Designing a minibinder against a GIY-YIG nuclease family protein

The target was a GIY-YIG nuclease family protein from a Nitrospinota bacterium, or possibly one domain of it: MERSGGLYVVVLSLPRPALIKVGALGKIPFGAGTYMYVGSAIAGLEQRIARHKARQGKKLRWHIDYLRQRAKWMDALTFSPDGGECALARRVVEAVEGEWAYPRFGASDCRCRGHLAHAPGSASRAISALRSLGGRELAKGGGPAPMRVE

The starting design was a helical minibinder of 66 residues: NEEEEYEREKKITIELNIILFKILRIAKKNGDEELIEIVKKIMKILDYYGPELGPKGYKEVKAFKQ

Here is the predicted structure of the unmutated complex.
């Protein structure tokens, strides 16, 4: 039986610099530009991505939730799970010629530099680089609302 | 504490996914299509409402996928 889990990259745009309180990390300065957040989902990539896209109807729990409240949603791309989140994050930073936005962002259970990349350029340029890296768009259609048990 | 609650949620979610994969394996072996779909739906609910597991949590859960 096939599974629909895997890795994803969420692409956000922050048009102006902002000082954002990110949970227990405190106030973090974010420069303007494009942010790319790398994560994984066990079975439902669409469900996880829809959760990140939403601004309303969710508690702010994860580091990315706080950034999402201020940043514009640009896109999300999915990737094969091969190599894992940390390797993908490194490849993303290299591909967009960017930097890690904050040390260890989203990396509480690993030893990598973090899972949030930043580039000062446009989201469209970053998205093109991600596609060249093997990123695929989610199929258009009715994305899942919060799931219910029948 | 937010940090403690978050870590507890991750641990619970990891354990739940492992249990769900075990149930999925049994359902597949028995050809129980209805149970397969129920389990898949629950896993998708966890992907929407549950915490991110991180690389180690992801690997831990996926080790039980077989």
């Amino acid at each position: 039986m096939e599974r629909s889990g895997g890795l994803y990259v969420v692409v956000l745009s922050l048009p102006r610099p902002a000082l954002i309180k990110v949970g227990a990390l405190g106030k973090i300065p974010f420069g303007a530009g494009t942010y790319m957040y790398v994560g994984s989902a066990i079975a439902g990539l669409e469900q996880r991505i829809a959760r990140h896209k939403a601004r309303q109807g969710k508690k702010l729990r994860w580091h990315i939730d706080y950034l999402r409240q201020r940043a514009k949603w640009m896109d999300a791309l999915t990737f094969s799970p091969d190599g894992g989140e940390c390797a993908l994050a490194r490849r993303v930073v290299e591909a967009v010629e960017g930097e890690w936005a904050y040390p260890r962002f989203g990396a509480s259970d690993c030893r990598c530099r973090g899972h949030l990349a930043h580039a000062p350029g446009s989201a469209s340029r970053a998205i093109s680089a991600l596609r060249s890296l093997g990123g695929r768009e989610l199929a258009k259609g009715g994305g899942p609302a919060p799931m219910r048990v029948e | 504490n937010e940090e403690e609650e978050y870590e507890r949620e991750k641990k619970i979610t990891i354990e739940l996914n492992i249990i769900l994969f075990k149930i999925l394996r049994i359902a597949k072996k028995n050809g129980d299509e209805e149970l397969i779909e129920i389990v898949k739906k629950i896993m998708k609910i966890l992907d929407y409402y549950g915490p991110e597991l991180g690389p180690k949590g992801y690997k831990e859960v996926k080790a039980f996928k077989q």

The site centered on the target's Ala41, Ile42, Ala43 and Gly44, which lead into a helix carrying Gln47, Arg48, Arg51 and His52. Tyr37, Trp62, Glu85 and Asp109 also lined it, and Pro146 and Met147 joined from the target's tail. The binder engaged it mainly through its second helix, the following loop and its third helix. All structures and binding effects described here came from computation, and none was measured.

The first variant changed binder tyrosine 48 to valine and was predicted to bind worse. Tyr48, in the second helix, had rested against the target's Gln47, Ala50, Arg51 and Pro146, whereas the valine variant could not be placed reliably on the target. Valine is probably too short to cover that surface, and its branching suits helices poorly.

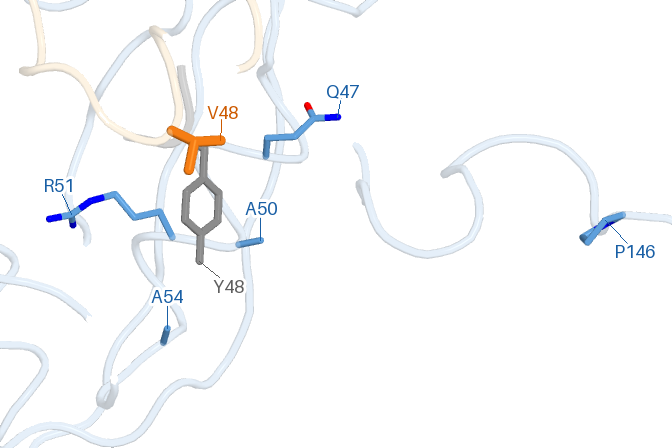
Binder tyrosine 48 to valine near target Gln47, Ala50, Arg51 and Pro146, with the old side chain in gray, the new one in orange and target residues in blue. These views use one predicted model apiece and draw its polar contacts as dashes; a bond that most other predictions lack is treated as absent in the text.

Changing glutamate 7 to aspartate, in the binder's first helix, left the ranking about the same. Glu7 had only grazed the target's Ser108, and the shorter Asp7 made no lasting contact. There was apparently little to lose here, and the starting design stayed in place.

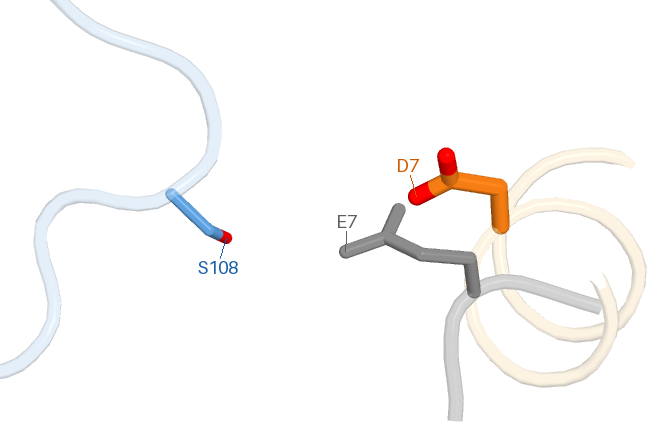
Binder glutamate 7 to aspartate, shown with target Ser108.

The substitution of aspartate 47 to asparagine, in the binder's second helix, came out behind in the prediction. Asp47 had nestled against the target's Ala41, Ile42 and Gly44 and hydrogen bonded to the backbone of Ile42, Ala43 and Gly44. With asparagine, no dependable binding arrangement emerged. A run of backbone NH groups makes a good seat for a carboxylate, so a neutral amide of the same size was likely a poor replacement.

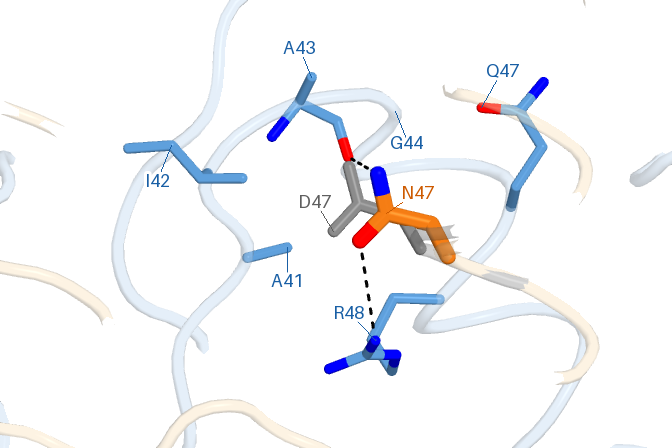
Binder aspartate 47 to asparagine beside target Ala41 to Gly44 and Arg48.

Lysine 41 to leucine, also in the binder's second helix, was predicted to be tolerated, with no real gain. A salt bridge to the target's Glu150 gave way to nonpolar contact with its Met147. The two may have been of similar value, and the substitution was not kept.

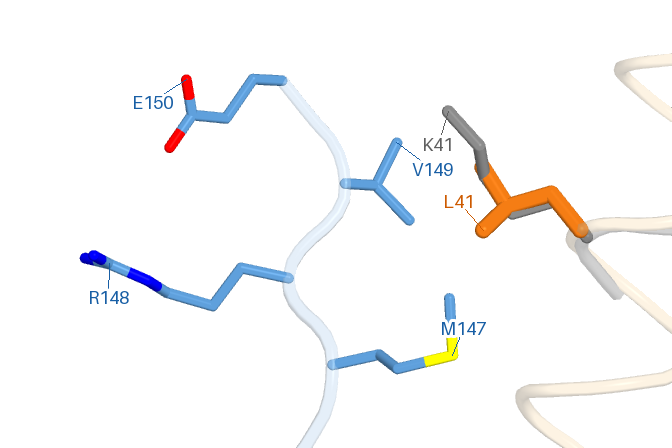
Binder lysine 41 to leucine, with target Met147 through Glu150.

With glutamate 52 to methionine, in the loop after the second helix, the binder was predicted to bind better. Glu52 had hydrogen bonded to the target's Tyr8, Tyr37 and His52. Met52 gave up those bonds and settled against Tyr37, His52 and Trp62, while binder Lys56 stopped leaning on target Asp109. Burying a charge among rings costs hydration that hydrogen bonds may not repay, so a flexible, nonpolar side chain plausibly suited this pocket better. This became the best design so far.

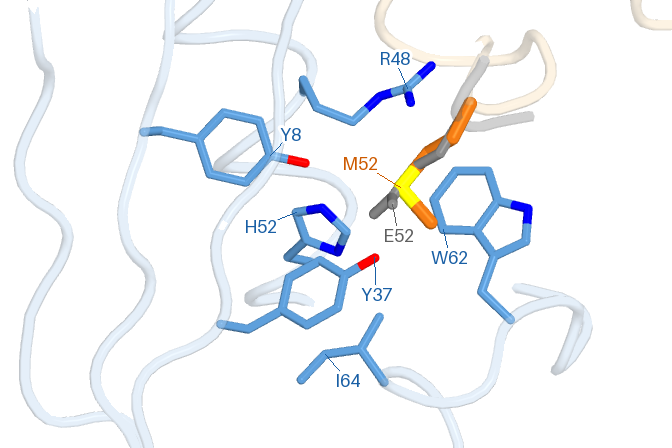
Binder glutamate 52 to methionine among target Tyr8, Tyr37, His52 and Trp62.

Aspartate 47 to asparagine was then tried on the Met52 binder, and it ranked far lower. Once again the aspartate's hydrogen bonds to the target's Ile42 to Gly44 backbone gave way to a complex that could not be modelled with confidence. The new packing at position 52 evidently did not make up for the missing carboxylate.

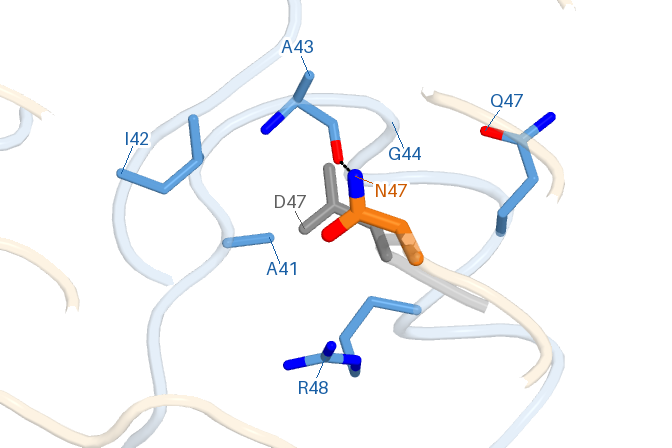
Binder aspartate 47 to asparagine, with target Ala41 to Gly44, Gln47 and Arg48.

Taking binder methionine 52 to tyrosine gave a variant that was inferior by the score. Tyr52 still touched the target's Trp62 and formed a hydrogen bond to Glu85, but it lost methionine's contacts with Tyr37 and His52. The backbone of binder Gly50 also lost its hydrogen bond to target Arg48. The rigid ring seemed unable to fit where methionine had, and may have disturbed the loop.

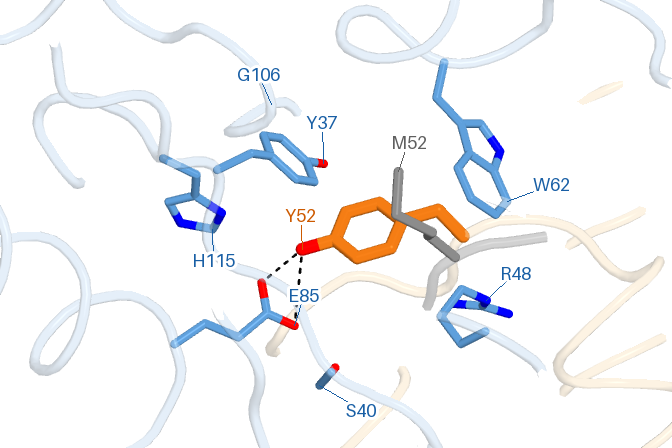
Binder methionine 52 to tyrosine near target Tyr37, Arg48, Trp62 and Glu85.

Lengthening binder aspartate 47 to glutamate was predicted to be advantageous. Glu47 retained the hydrogen bonds to the target's Ile42, Ala43 and Gly44 backbone, as well as the bond from its own backbone to target Arg48. It also gained side-chain packing and a salt bridge with that arginine. The extra methylene apparently let one carboxylate serve both the loop and the positive charge. The best design so far now carried Glu47 and Met52.

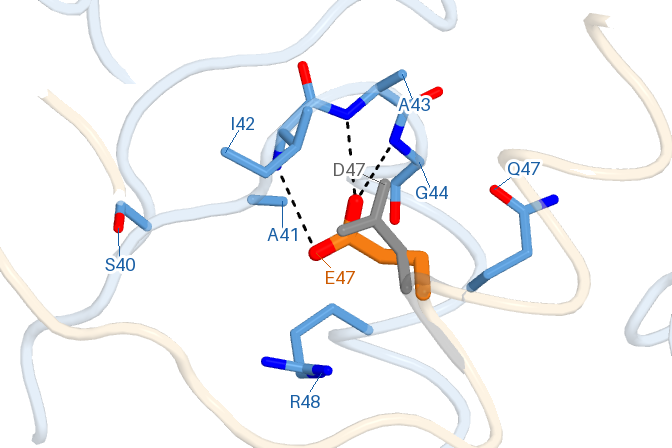
Binder aspartate 47 to glutamate, shown with target Ser40 to Gly44 and Arg48.

Tyrosine 58 to glutamine, in the binder's third helix, was predicted to bind worse. The ring had covered the target's Ser40, Ala41, Ile42 and Pro81, while Gln58 packed only against Ile42 and hydrogen bonded to Ser40. Binder Met52 also lost touch with target Tyr37, and the backbone bond to target Arg48 moved from binder Gly50 to Pro51. A new polar contact was probably poor compensation for a broad aromatic surface.

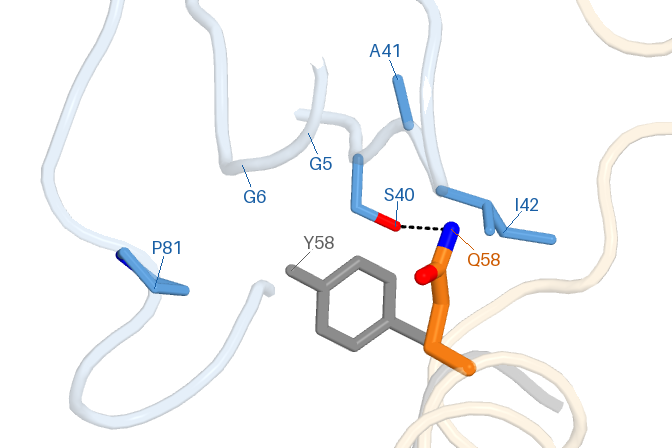
Binder tyrosine 58 to glutamine near target Ser40, Ala41, Ile42 and Pro81.

The next variant changed binder tyrosine 48 to phenylalanine, and it ranked lower. Phe48 lay against the same target residues as the tyrosine in the best design so far, namely Gln47, Ala50 and Arg51. The contacts therefore did not explain the drop, although the hydroxyl was the only chemical difference.

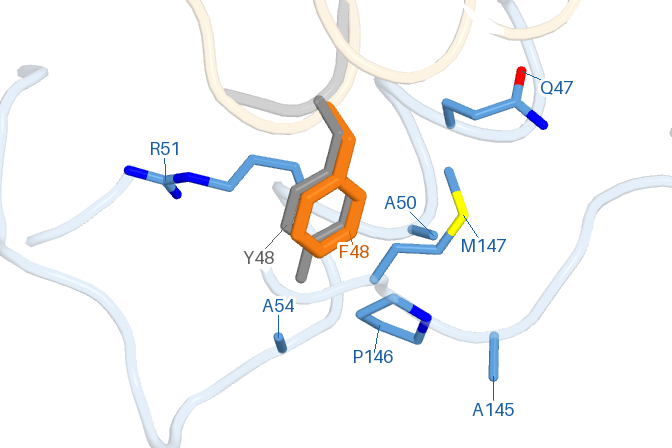
Binder tyrosine 48 to phenylalanine beside target Gln47, Ala50 and Arg51.

Binder tyrosine 48 to leucine came out behind in the prediction as well. Leu48 kept contact with the target's Gln47 but no longer reached Ala50 or Arg51. Together with valine and phenylalanine, this suggested that being hydrophobic was not enough, and that the position favored the whole tyrosine side chain.

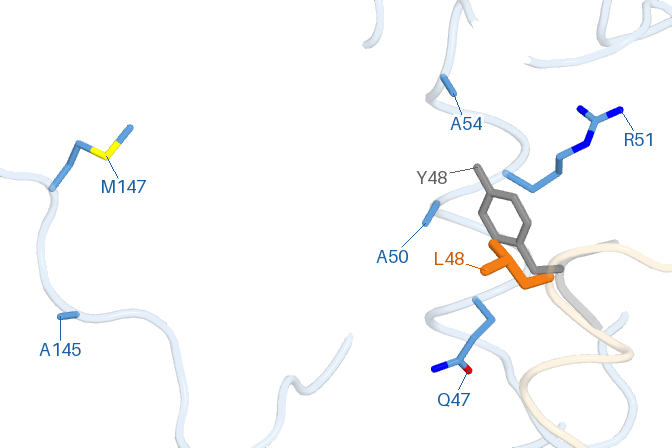
Binder tyrosine 48 to leucine, with target Gln47, Ala50 and Arg51.

Changing binder methionine 52 to aspartate was predicted to be damaging. Methionine had been touching the target's Tyr37, Arg48, His52 and Trp62, whereas Asp52 kept only Trp62 and sat near the like charge of Glu85. Elsewhere, binder Tyr48 gained contact with target Pro146, but binder Tyr6 and Gly50 lost their hydrogen bonds to target Trp62 and Arg48, and binder Tyr58 left target Pro81. A short acid likely both underfilled the pocket and brought repulsion into it.

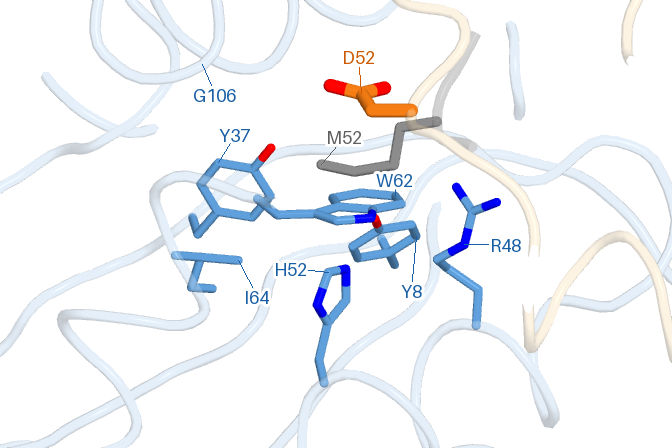
Binder methionine 52 to aspartate among target Tyr37, Arg48, His52 and Trp62.

When binder glutamate 47 was changed to glutamine, the variant was predicted to bind far worse. Gln47 still hydrogen bonded to the target's Ile42 and Ala43 backbone, but the bond to Gly44, the packing against Ile42 and the salt bridge with Arg48 were gone. New contacts from binder Lys41 and Tyr48 to target Met147 and Pro146 did not offset this. Since glutamine has nearly the shape of glutamate, the result pointed to the negative charge, just as asparagine had.

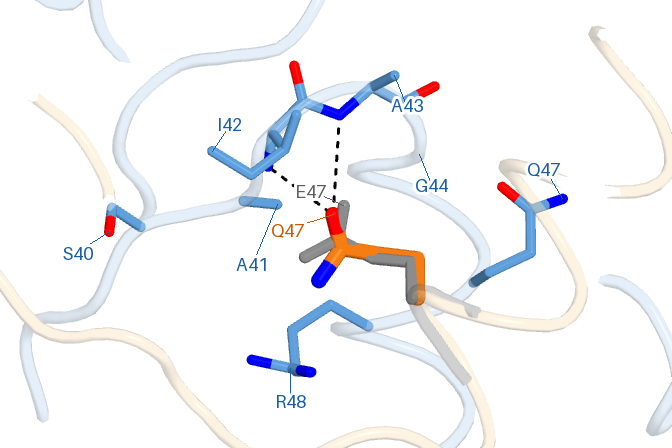
Binder glutamate 47 to glutamine beside target Ala41 to Gly44 and Arg48.

Lysine 62 to methionine, in the binder's third helix, came out ahead in the prediction. By this stage Lys62 only brushed the target's Ile42, and Met62 packed properly against it. Binder Tyr48 also regained target Pro146, and the backbones of binder Pro51 and Lys56 bonded to target Arg48 and Asp109. An uncharged, nonpolar side chain probably made a better neighbor for the isoleucine, though those other shifts may have contributed. Met62 joined Glu47 and Met52 in the best design so far.

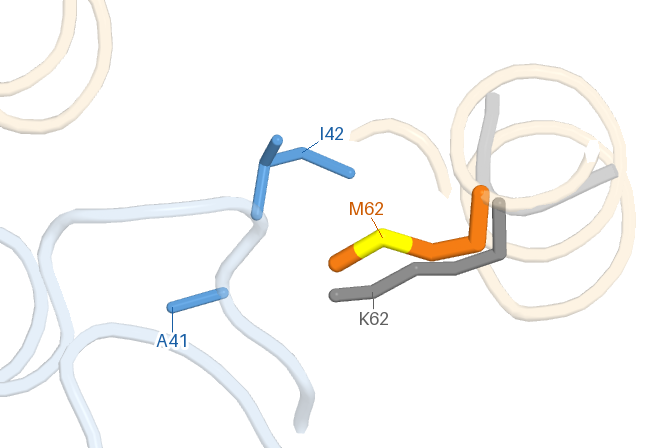
Binder lysine 62 to methionine next to target Ala41 and Ile42.

Glycine 50 to isoleucine, in the binder's loop, ranked far lower. The backbone of Gly50 had hydrogen bonded to the target's Arg48, and the isoleucine variant yielded no trustworthy placement. Glycine can take backbone angles that a branched residue cannot, so isoleucine may have distorted the turn or simply lacked room.

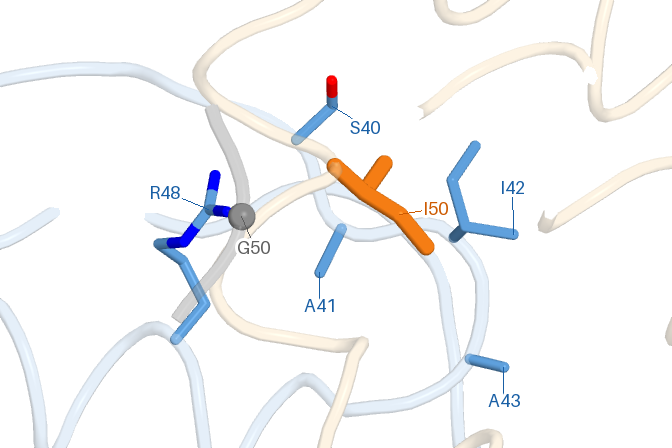
Binder glycine 50 to isoleucine, with the variant laid onto the earlier design's pose near target Ser40 to Ala43 and Arg48.

The variant with binder glutamate 47 to tryptophan was far inferior by the score. Glutamate had tied together the target's Ile42 to Gly44 backbone and Arg48, whereas with tryptophan the model found no convincing complex. A bulky, uncharged indole could presumably neither fit this spot nor replace the carboxylate's bonds.

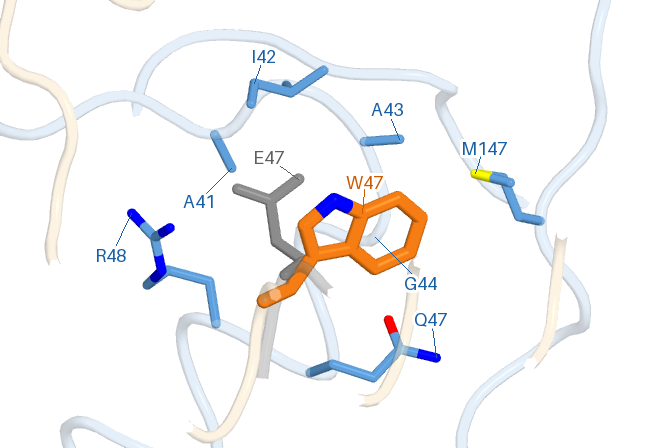
Binder glutamate 47 to tryptophan, shown with target Ala41 to Gly44, Arg48 and Met147.

Reversing a charge near the binder's C terminus, lysine 65 to glutamate, made no appreciable difference to the prediction. Lys65 had no persistent partner on the target, and Glu65 only skimmed its Arg3. The position seemed too peripheral to matter, and lysine stayed.

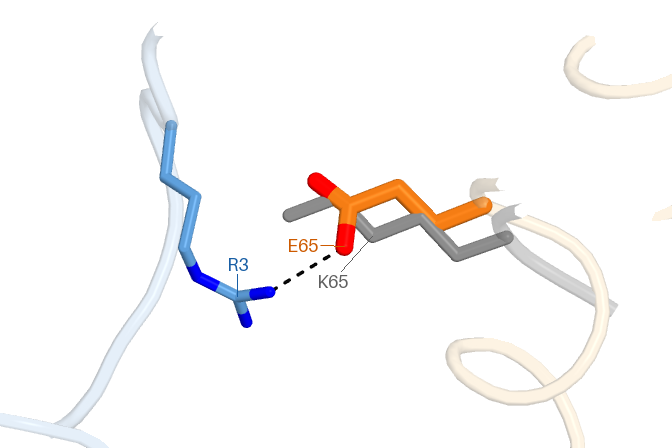
Binder lysine 65 to glutamate, with target Arg3.

The best design overall combined glutamate 52 to methionine, aspartate 47 to glutamate and lysine 62 to methionine. It ranked far higher than the starting design, and its interface was predicted with confidence. Its sequence was: NEEEEYEREKKITIELNIILFKILRIAKKNGDEELIEIVKKIMKILEYYGPMLGPKGYKEVMAFKQ

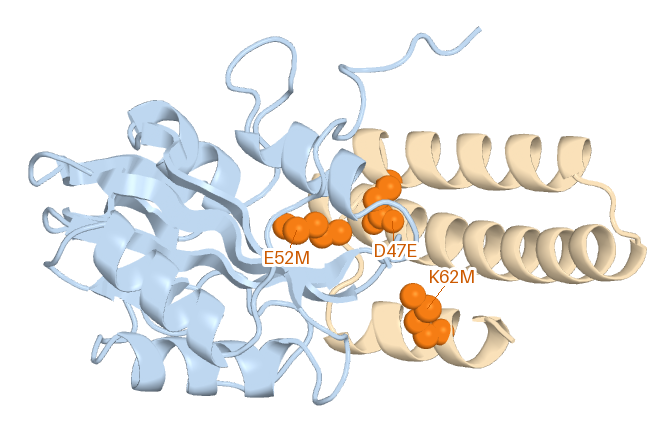
The whole final complex, with the target in pale blue, the binder in pale orange and the side chains that differ from the start as orange spheres.

For this target, the predictions favored above all a negative charge at binder position 47, preferably glutamate, which reached both the target's Ile42 to Gly44 backbone and Arg48. At binder position 52 they favored a flexible, nonpolar methionine against target Tyr37, His52 and Trp62. They also rewarded covering target Ile42, with binder Met62 and Tyr58 joining Asn17, Phe21, Leu53 and Val61 around it. Tyrosine was the preferred residue at binder position 48, over target Gln47, Ala50 and Arg51, and glycine was best left at position 50.

The choices to avoid in the binder, by these predictions, were neutral amides or tryptophan at 47, acids or tyrosine at 52, valine, leucine or phenylalanine at 48, glutamine at 58 and a bulky branched residue at 50. The substitutions at peripheral positions 7, 41 and 65 changed little. Extra hydrogen bonds at 52 or 58 did not pay when they came at the expense of packing, and the predictions favored matching charge, length and shape to each part of the site.